Researcher: The target is a cyanophage baseplate Pam3 plug gp18 domain-containing protein from Azospirillum baldaniorum, possibly just one domain. The site spans its N-terminal segment and neighbouring strands and loops.

Target: MAEFEIPTIPAAQRMTITLGGTIYQLAIDWNGAASCWVLDITDQGGLGLVQGVPLVTGVNLLEQVGYLLIGGARAEILVQSDNNPDLVPSYETLGSTGHLYFTTP

Starting antibody Fv: VH: EVQLVESGGGLVQPGGSLRLSCATSGYISNRYSFHWMRQAPGKGLEWVAGIYGFSGRTSYADSVKGRFTISVDKSKNTLYLQMNSLRAEDTAVYYCARFARVQIDDSDEEFAVWGQGTLVTVSS VL: DIQMTQSPSSLSASVGDRVTITCRASQDVGNLLNWYQQKPGKAPKLLIYYIDKLQSGVPSRFSGSGSGTDYTLTISSLQPEDFATYYCQQDWYDPLTFGAGTKVEIK

Predicted complex (target, then binder):
């Protein structure tokens, strides 16, 4: 089973990441009005796959693109915090105790 | 350099039980998954069980489901494999392994580290 | 379960030869394809991860390639210490699965 952390920092960030042999662009920004981190995912052709999805626990952040196959699998992107997996990452805890990770079924 | 050292192998009769230990010099953390692999004499490699840090999930090969249990004790930096209802076909060298579960950017960190193995013989 | 079909099962080659070992997965295994070297009486040693990334300390004569279902380990100039059995392994799906191995014998 694939289960990897997507490395993050507690700052606005852009990264190129390879998931299942395919390159994606990730953007993570703080939404001050909602007091949460948000995720955008764009493919290499510029297609927005996920836009403005909150980094909250207990849900699959790829749910709205349910037919997307990554390496031939329906993958998930999940958020958990150390010692309390249901705790939503705060501004300062993303990348330290708050984690973003990728998994296959 | 991280090292993994297996212990607890030996001779056991069919239907018996044995617990393997894997001491690790590195931290047991969510950034790794830990696995038991085995190799029967003169045969290839077979995955036995895994434990994943982020999900907390455990997973087992069909051949050992219901008989083997993988676990960790983070305070002792030790991985375990409890083997019950042992059969002759469980005879193998058992290896523990640590796999990186963070994408690596050509760092000095090893993606996979294996122990030297411990022999389990299930025989009358 | 993902079947890993490795070929050849064995080969003999001379020092300095280019050696190619192939591995076919029964379905796409993303980028989690590893190659191991195992010498008699020793634990497997990781050579290649993520299809084509060299593990630290592995000589540059080893290389990996492939995508989807077809993967290759290449030894560009075989050395005497490369006598071993080589395994491919996918890590994308549970159960983790290995090829049956390729025994490399030096003439």
């Amino acid at each position: 089973m694939a289960e990897f952390e997507i490395p993050t920092i507690p700052a606005a960030q852009r990264m190129t990441i390879t998931l299942g042999g395919t390159i994606y662009q990730l953007a993570i920004d703080w939404n001050g009005a909602a007091s949460c981190w948000v995720l955008d995912i764009t493919d290499q052709g510029g297609l927005g796959l996920v836009q403005g999805v909150p980094l909250v626990t207990g849900v699959n952040l790829l749910e709205q693109v349910g037919y997307l196959l990554i390496g031939g699998a329906r993958a998930e992107i999940l958020v958990q915090s150390d010692n309390n997996p249901d705790l939503v990452p705060s501004y300062e805890t993303l990348g330290s105790t708050g984690h973003l990770y990728f998994t296959t079924p | 350099e991280v090292q993994l050292v297996e212990s607890g192998g030996g001779l056991v009769q069919p239907g018996g039980s044995l617990r393997l230990s894997c001491a690790t010099s590195g931290y047991i953390s969510n950034r790794y998954s830990f696995h038991w692999m085995r190799q029967a004499p003169g045969k290839g490699l077979e995955w036995v069980a895994g434990i994943y840090g982020f999900s907390g999930r455990t997973s087992y090969a069909d051949s050992v489901k219901g008989r083997f249990t993988i676990s960790v004790d983070k305070s002792k930096n030790t991985l375990y494999l409890q083997m019950n209802s042992l059969r002759a076909e469980d005879t193998a060298v058992y290896y523990c392994a640590r796999f990186a579960r963070v994408q690596i950017d050509d760092s000095d960190e090893e993606f996979a580290v294996w122990g030297q193995g411990t022999l389990v013989t299930v025989s009358s | 379960d993902i079947q890993m079909t490795q070929s050849p099962s064995s080969l003999s080659a001379s020092v300095g030869d280019r050696v190619t070992i192939t591995c076919r997965a029964s379905q796409d295994v993303g980028n989690l394809l590893n190659w191991y070297q195992q010498k008699p009486g020793k634990a497997p040693k990781l050579l290649i991860y993520y299809i084509d990334k060299l593990q630290s300390g592995v000589p540059s004569r080893f290389s990996g390639s492939g995508s989807g279902t077809d993967y290759t380990l290449t030894i560009s100039s075989l050395q005497p210490e490369d006598f071993a059995t080589y395994y491919c392994q996918q890590d994308w799906y549970d159960p983790l699965t290995f090829g049956a191995g390729t025994k490399v014998e030096i003439k």

Numbering runs sequentially along each chain. How does the antibody sit?

Modeller: Every structure and outcome here is computed, and none is measured. VH CDR-H2 lies against target Met1 and Glu3, CDR-H3 runs beside Phe4 and Glu5, and VL reaches Phe4 and the loops around Gly20 and Gly71. Antibody residues carry VH or VL; the rest are the target's. Each variant is compared with the reference, the best design so far.

Researcher: If we make VH Ile104Phe, do we lose affinity?

Modeller: Yes, predicted affinity falls. VH Ile104 has no stable contact, and with phenylalanine the complex cannot be placed reliably, so the contacts offer no explanation.

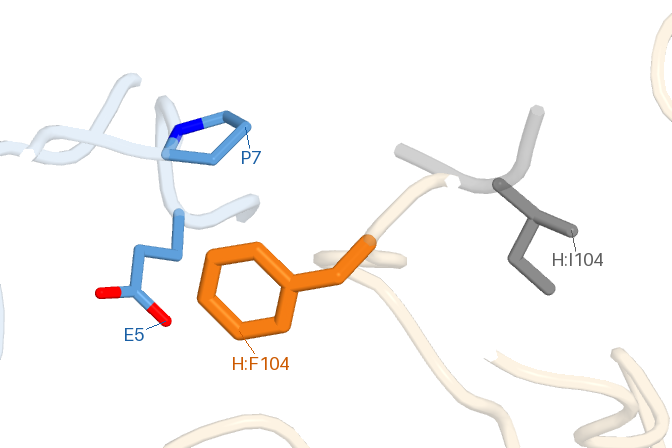
VH Ile104Phe overlaid on the earlier pose near Glu5 and Pro7, with the old side chain gray, the new orange and target residues blue. In every panel, a dashed line is a polar contact in that particular model; the discussion ignores those that don't recur across predictions.

Researcher: Does VH Ser55Ile retain, exceed or fall short of the reference's binding?

Modeller: It is predicted to fall short. Serine hydrogen-bonds to Glu3, whereas isoleucine has no hydroxyl and only grazes it. New contacts elsewhere, with Met1 and Gly21, apparently cannot compensate.

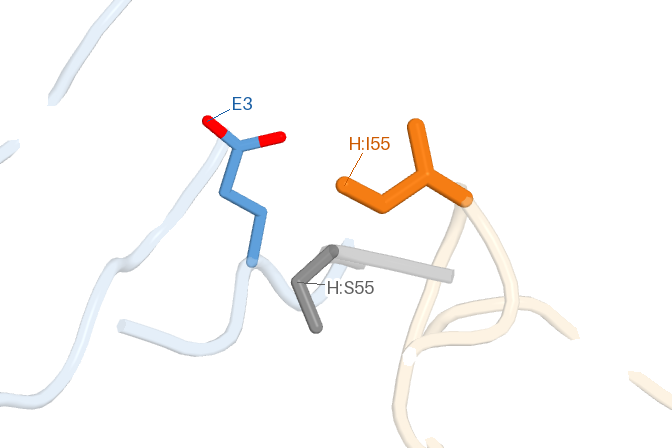
VH Ser55Ile beside Glu3, with the old binder overlaid on the new pose.

Researcher: With VH Gly53Arg and VH Phe54Arg, does the binder hold on differently?

Modeller: Yes, its modelled hold weakens. VH Gly53 skims Glu3, while VH Phe54 bonds to it through the backbone and rests against it, His99 and Tyr101. The variant's pose is uncertain. Arginines might seem suited to glutamate, but crowding or losing the ring could outweigh that; their effects cannot be separated.

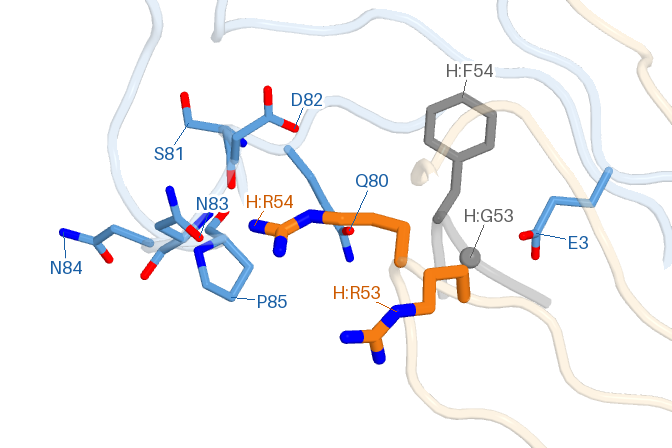
VH Gly53Arg and Phe54Arg overlaid on the earlier pose near Glu3, Gln80 and Asp82.

Researcher: Do VL Gln55Glu and VL Tyr93Glu make it stick better?

Modeller: No, predicted binding stays roughly where it was. VL position 55 makes no lasting contact either way, and VL position 93 trades packing against Ala73 for a faint touch on Met1. That packing seems dispensable here.

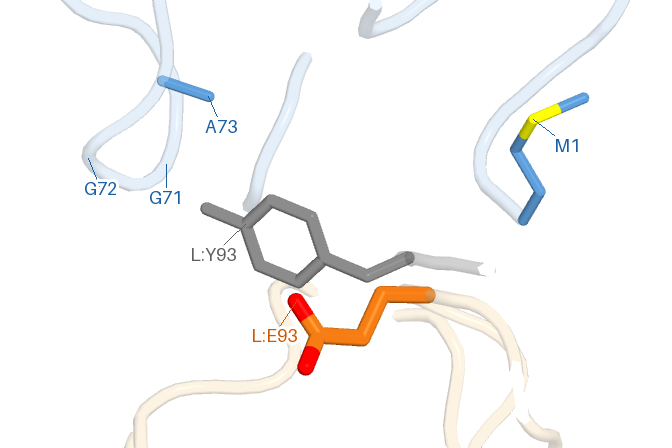
VL Tyr93Glu near Met1 and Ala73.

Researcher: Does VH Asn30Tyr cost affinity?

Modeller: Yes, predicted affinity drops sharply. The asparagine only brushes Asp82, and tyrosine leaves no dependable pose. The ring may crowd this edge or disturb CDR-H1, but so light a contact cannot explain the drop.

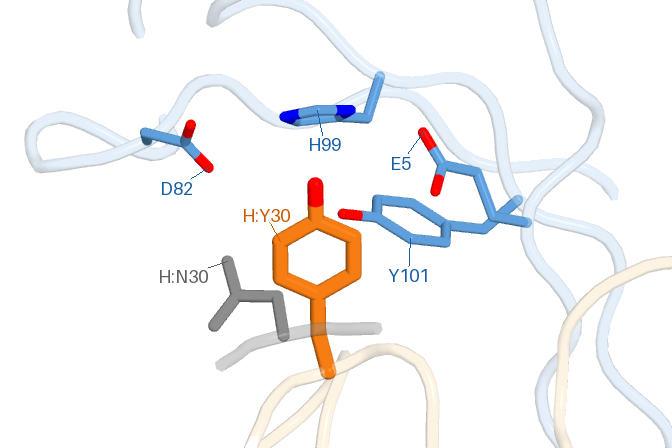
VH Asn30Tyr near Glu5, Asp82, His99 and Tyr101.

Researcher: How does VH Arg101Phe compare with the reference?

Modeller: It retains the predicted binding. Arginine lies against Glu3 and Phe4 and makes a backbone hydrogen bond with Glu5. Phenylalanine keeps only Phe4, where ring packing may offset the losses.

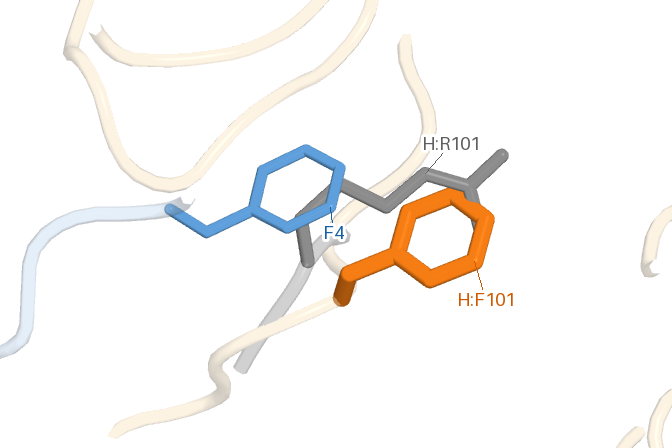
VH Arg101Phe beside Phe4, with the old binder overlaid on the new pose.

Researcher: Does VL Val29Gln change the hold?

Modeller: Yes, it is predicted to loosen. Valine has no persistent target contact, and the variant has no trustworthy pose. Valine may support CDR-L1 from within, a role less suited to polar glutamine.

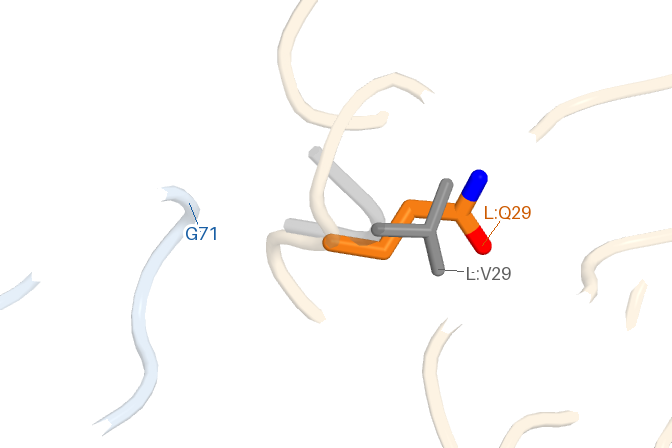
VL Val29Gln overlaid on the earlier pose near Gly71.

Researcher: Does VH Phe111Leu improve binding?

Modeller: No, computed binding is about the same. The smaller leucine loses contact with Phe4, but VH Gln103 picks it up, VH Arg101 bonds to Glu3's backbone, and VL Asn31 reaches Thr18. These may compensate.

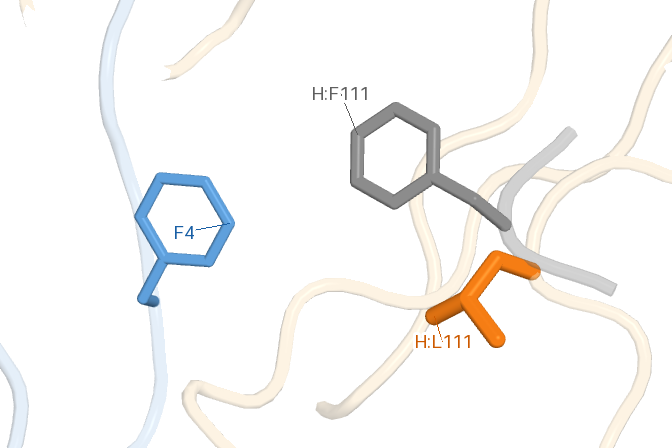
VH Phe111Leu near Phe4.

Researcher: If we make VH Gln103Leu, do we lose affinity?

Modeller: No, we gain predicted affinity. Glutamine rests on Ile17; leucine settles against Phe4, Ile6 and Phe102, and its backbone pairs with Glu5's. This hydrophobic patch probably suits leucine better than a polar amide. VL also gains contacts with Gly21 and Pro105. This becomes the reference.

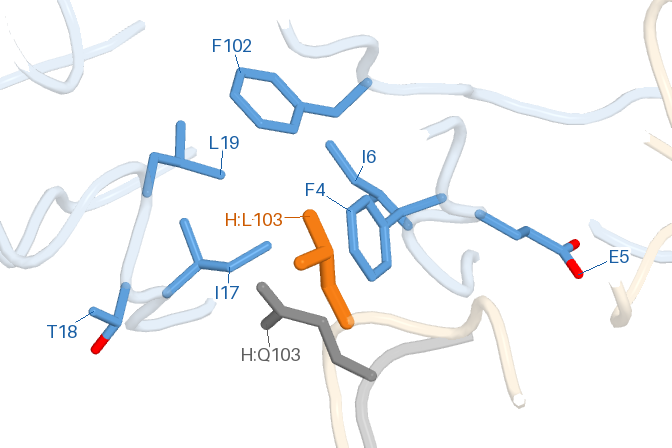
VH Gln103Leu among Phe4, Glu5, Ile6, Ile17 and Phe102.

Researcher: Where does VL Asn31Leu stand against that?

Modeller: Its predicted binding falls short. Asparagine fits against Gly20 and Gly21, while leucine merely brushes Thr18 and Gly20, and VL Tyr93 loses Pro105. A glycine turn exposes mostly backbone, probably offering leucine little to grip.

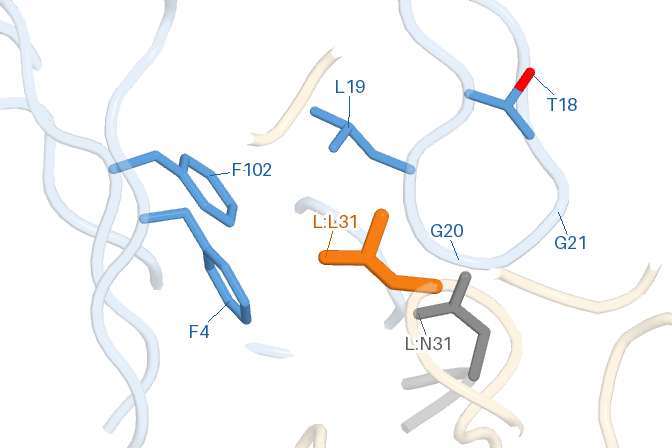
VL Asn31Leu near Thr18, Gly20 and Gly21.

Researcher: Does VH Ser55Asn hold on any differently?

Modeller: Yes, less well in the prediction. Asparagine bonds to Gln80 instead of Glu3. VL Trp92 shifts, gaining bonds to Ala2 and Gly71 but losing Ile70 and Pro105, and VL Asn31 leaves Gly20. Taken with isoleucine, this suggests the Glu3 bond matters more than polarity alone.

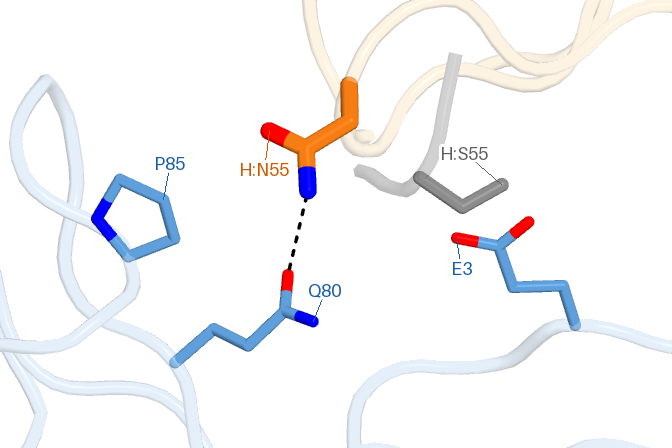
VH Ser55Asn near Glu3 and Gln80.

Researcher: Does VL Leu32Tyr make it stick better?

Modeller: No, modelled binding worsens. Both side chains meet Phe4, but with tyrosine VL Asn31 loses Gly20 and VL Trp92 loses Pro105. The larger ring may displace its neighbours.

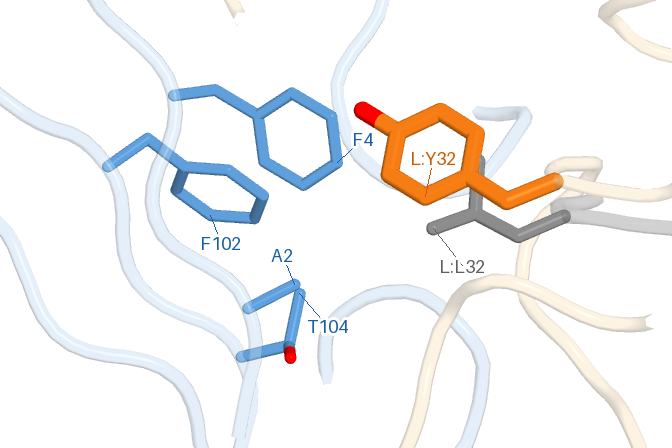
VL Leu32Tyr near Ala2, Phe4 and Phe102.

Researcher: Would VH Val102Leu lower affinity?

Modeller: No, predicted affinity is kept. Valine sits against Pro7, while leucine just grazes Phe4. A new backbone bond between VL Tyr93 and Met1 may balance the loss.

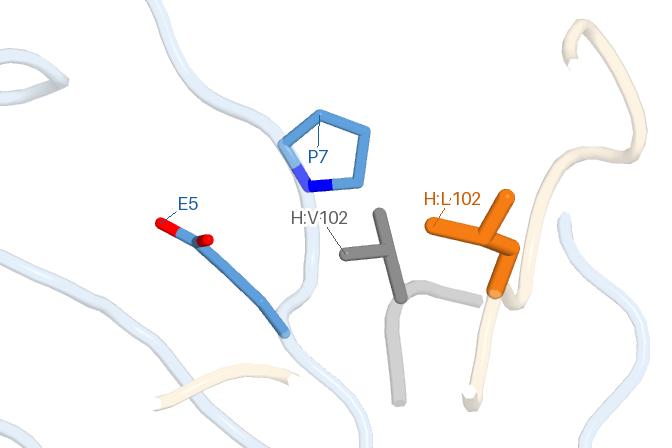
VH Val102Leu near Glu5 and Pro7.

Researcher: How do VH Glu110Leu and VL Leu96Trp together compare with the reference?

Modeller: They far exceed its predicted binding. Neither original residue has a steady contact, nor does VH Leu110, but VL Trp96 hydrogen-bonds to Met1's backbone, something a leucine side chain cannot do. VL Tyr93 also bonds to Met1 and VH Phe54 gains His99, though VL Asn31 loses Gly21. Better anchoring of Met1 is plausible, but removing the charge at VH position 110 could matter too, so neither replacement gets sole credit. Both enter the reference.

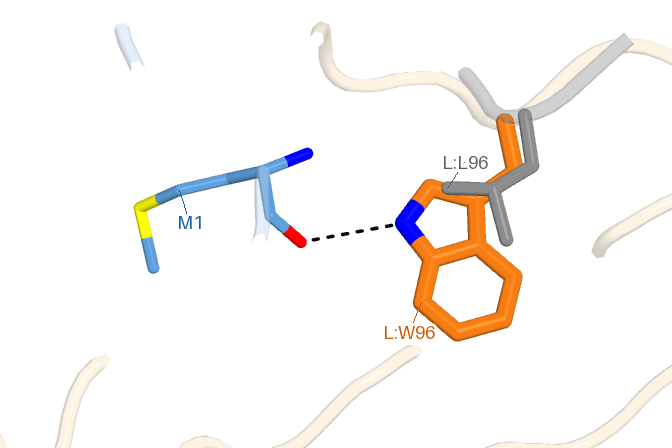
VL Leu96Trp beside Met1.

Researcher: Does swapping in VL Asp91Asn alter the hold?

Modeller: Yes, the predicted hold is much weaker. Aspartate's backbone bond with Met1 fades to a slight touch. VH Phe54 loses Glu5 and His99, and VH Arg101 loses Ala2, although VH Gly53 gains a bond to Glu3. Asparagine has the same backbone, so the carboxylate may shape the loop or attract the modelled chain's positive amino terminus.

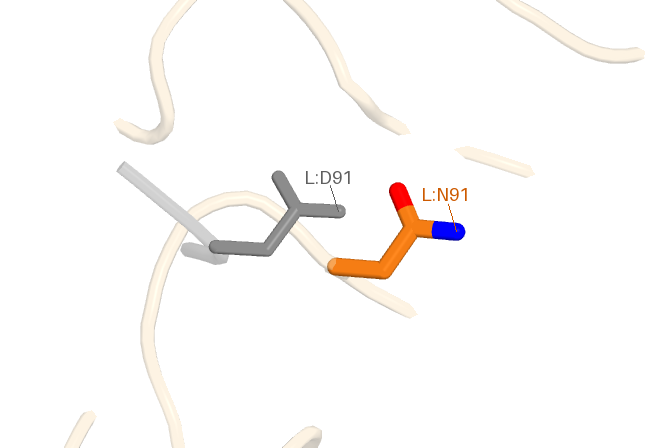
VL Asp91Asn, with no target residue close enough to be drawn.

Researcher: Does VH Tyr52Asn help it stick?

Modeller: No, predicted binding is far worse. Tyrosine lies against Met1 and Glu3 and bonds to Met1's backbone; the shorter asparagine keeps only Glu3. VH Gly53 gains a Glu3 bond, but VL Asp91 and VL Tyr93 release Met1, and VH Leu103 loses Ile17. Tyrosine seems to secure the terminus for both chains.

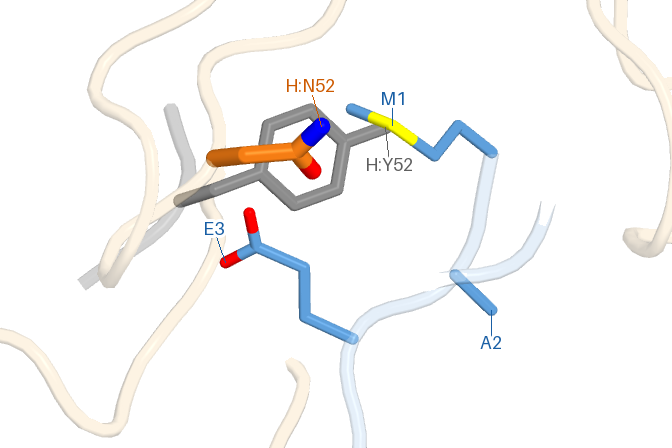
VH Tyr52Asn near Met1, Ala2 and Glu3.

Researcher: Do we lose affinity with VH Tyr52Pro and VH Ser55Trp?

Modeller: Yes, predicted affinity falls steeply. Proline still touches Met1 and Glu3 but lacks tyrosine's hydrogen bond. Tryptophan gives up serine's bonds to Glu3 and lies on Leu78, while VH Phe54 loses its Glu3 bond and its packing against Glu5 and His99. New contacts elsewhere apparently do not compensate. Either replacement could be responsible.

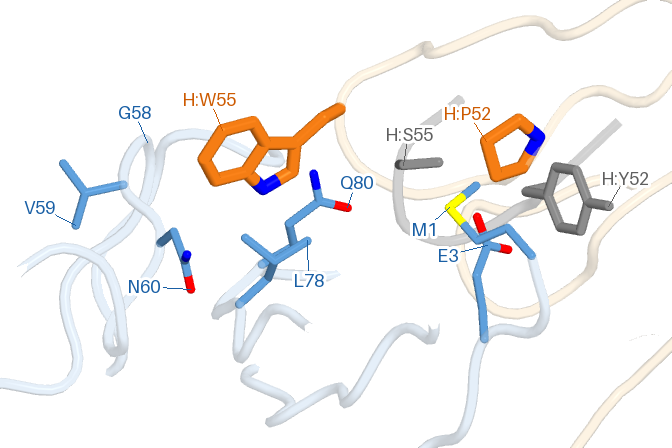
VH Tyr52Pro and Ser55Trp near Met1, Glu3 and Leu78.

Researcher: What about VH Ile104Phe on the current reference?

Modeller: It exceeds the reference's predicted binding and is carried forward. Isoleucine still has no stable contact, but phenylalanine now rests on Pro7, a good partner for an aromatic ring. VH Gly53 gains a bond to Glu3, and VL Asn31 regains Gly21. The same replacement hurt the starting design, so the intervening changes, perhaps neighbouring VH Leu103, may position the loop to use it.

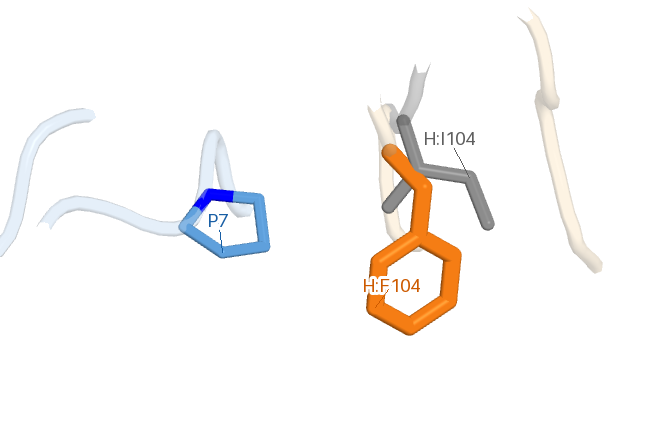
VH Ile104Phe beside Pro7.

Researcher: Which design is best overall?

Modeller: The one carrying VH Gln103Leu, Ile104Phe and Glu110Leu with VL Leu96Trp. Its predicted binding is far better than the starting design's, and its interface is modelled with confidence.

Final design: VH: EVQLVESGGGLVQPGGSLRLSCATSGYISNRYSFHWMRQAPGKGLEWVAGIYGFSGRTSYADSVKGRFTISVDKSKNTLYLQMNSLRAEDTAVYYCARFARVLFDDSDELFAVWGQGTLVTVSS VL: DIQMTQSPSSLSASVGDRVTITCRASQDVGNLLNWYQQKPGKAPKLLIYYIDKLQSGVPSRFSGSGSGTDYTLTISSLQPEDFATYYCQQDWYDPWTFGAGTKVEIK

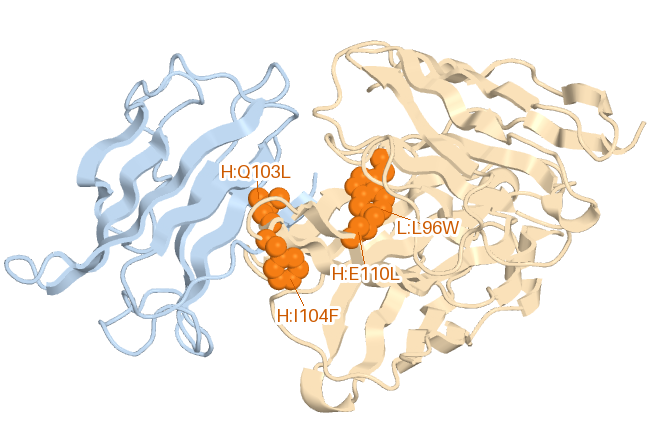
The final complex, with the target pale blue, the binder pale orange and side chains that differ from the start as orange spheres.

Researcher: What does this target want from a binder?

Modeller: The predictions favor enclosing its N-terminal segment. Met1's backbone takes hydrogen bonds from VH Tyr52 and CDR-L3, including VL Asp91 and VL Trp96. Glu3 suits a small hydroxyl at VH position 55, with VH Phe54 alongside. The patch of Phe4, Ile6, Ile17 and Phe102 suits leucine at VH position 103, and Pro7 suits an aromatic ring at VH position 104, given the other retained replacements. VL Trp92 covers the Gly20 and Gly71 loops, though it is never varied.

They disfavor shortening VH Tyr52, neutralizing VL Asp91, enlarging VH Ser55, VH Asn30 or VL Leu32, and putting arginines at both VH positions 53 and 54. VL Val29 appears best left nonpolar and VL Asn31 polar. Above all, they favor preserving the hydrogen bonds around Met1 and Glu3 while adding hydrophobic packing from CDR-H3.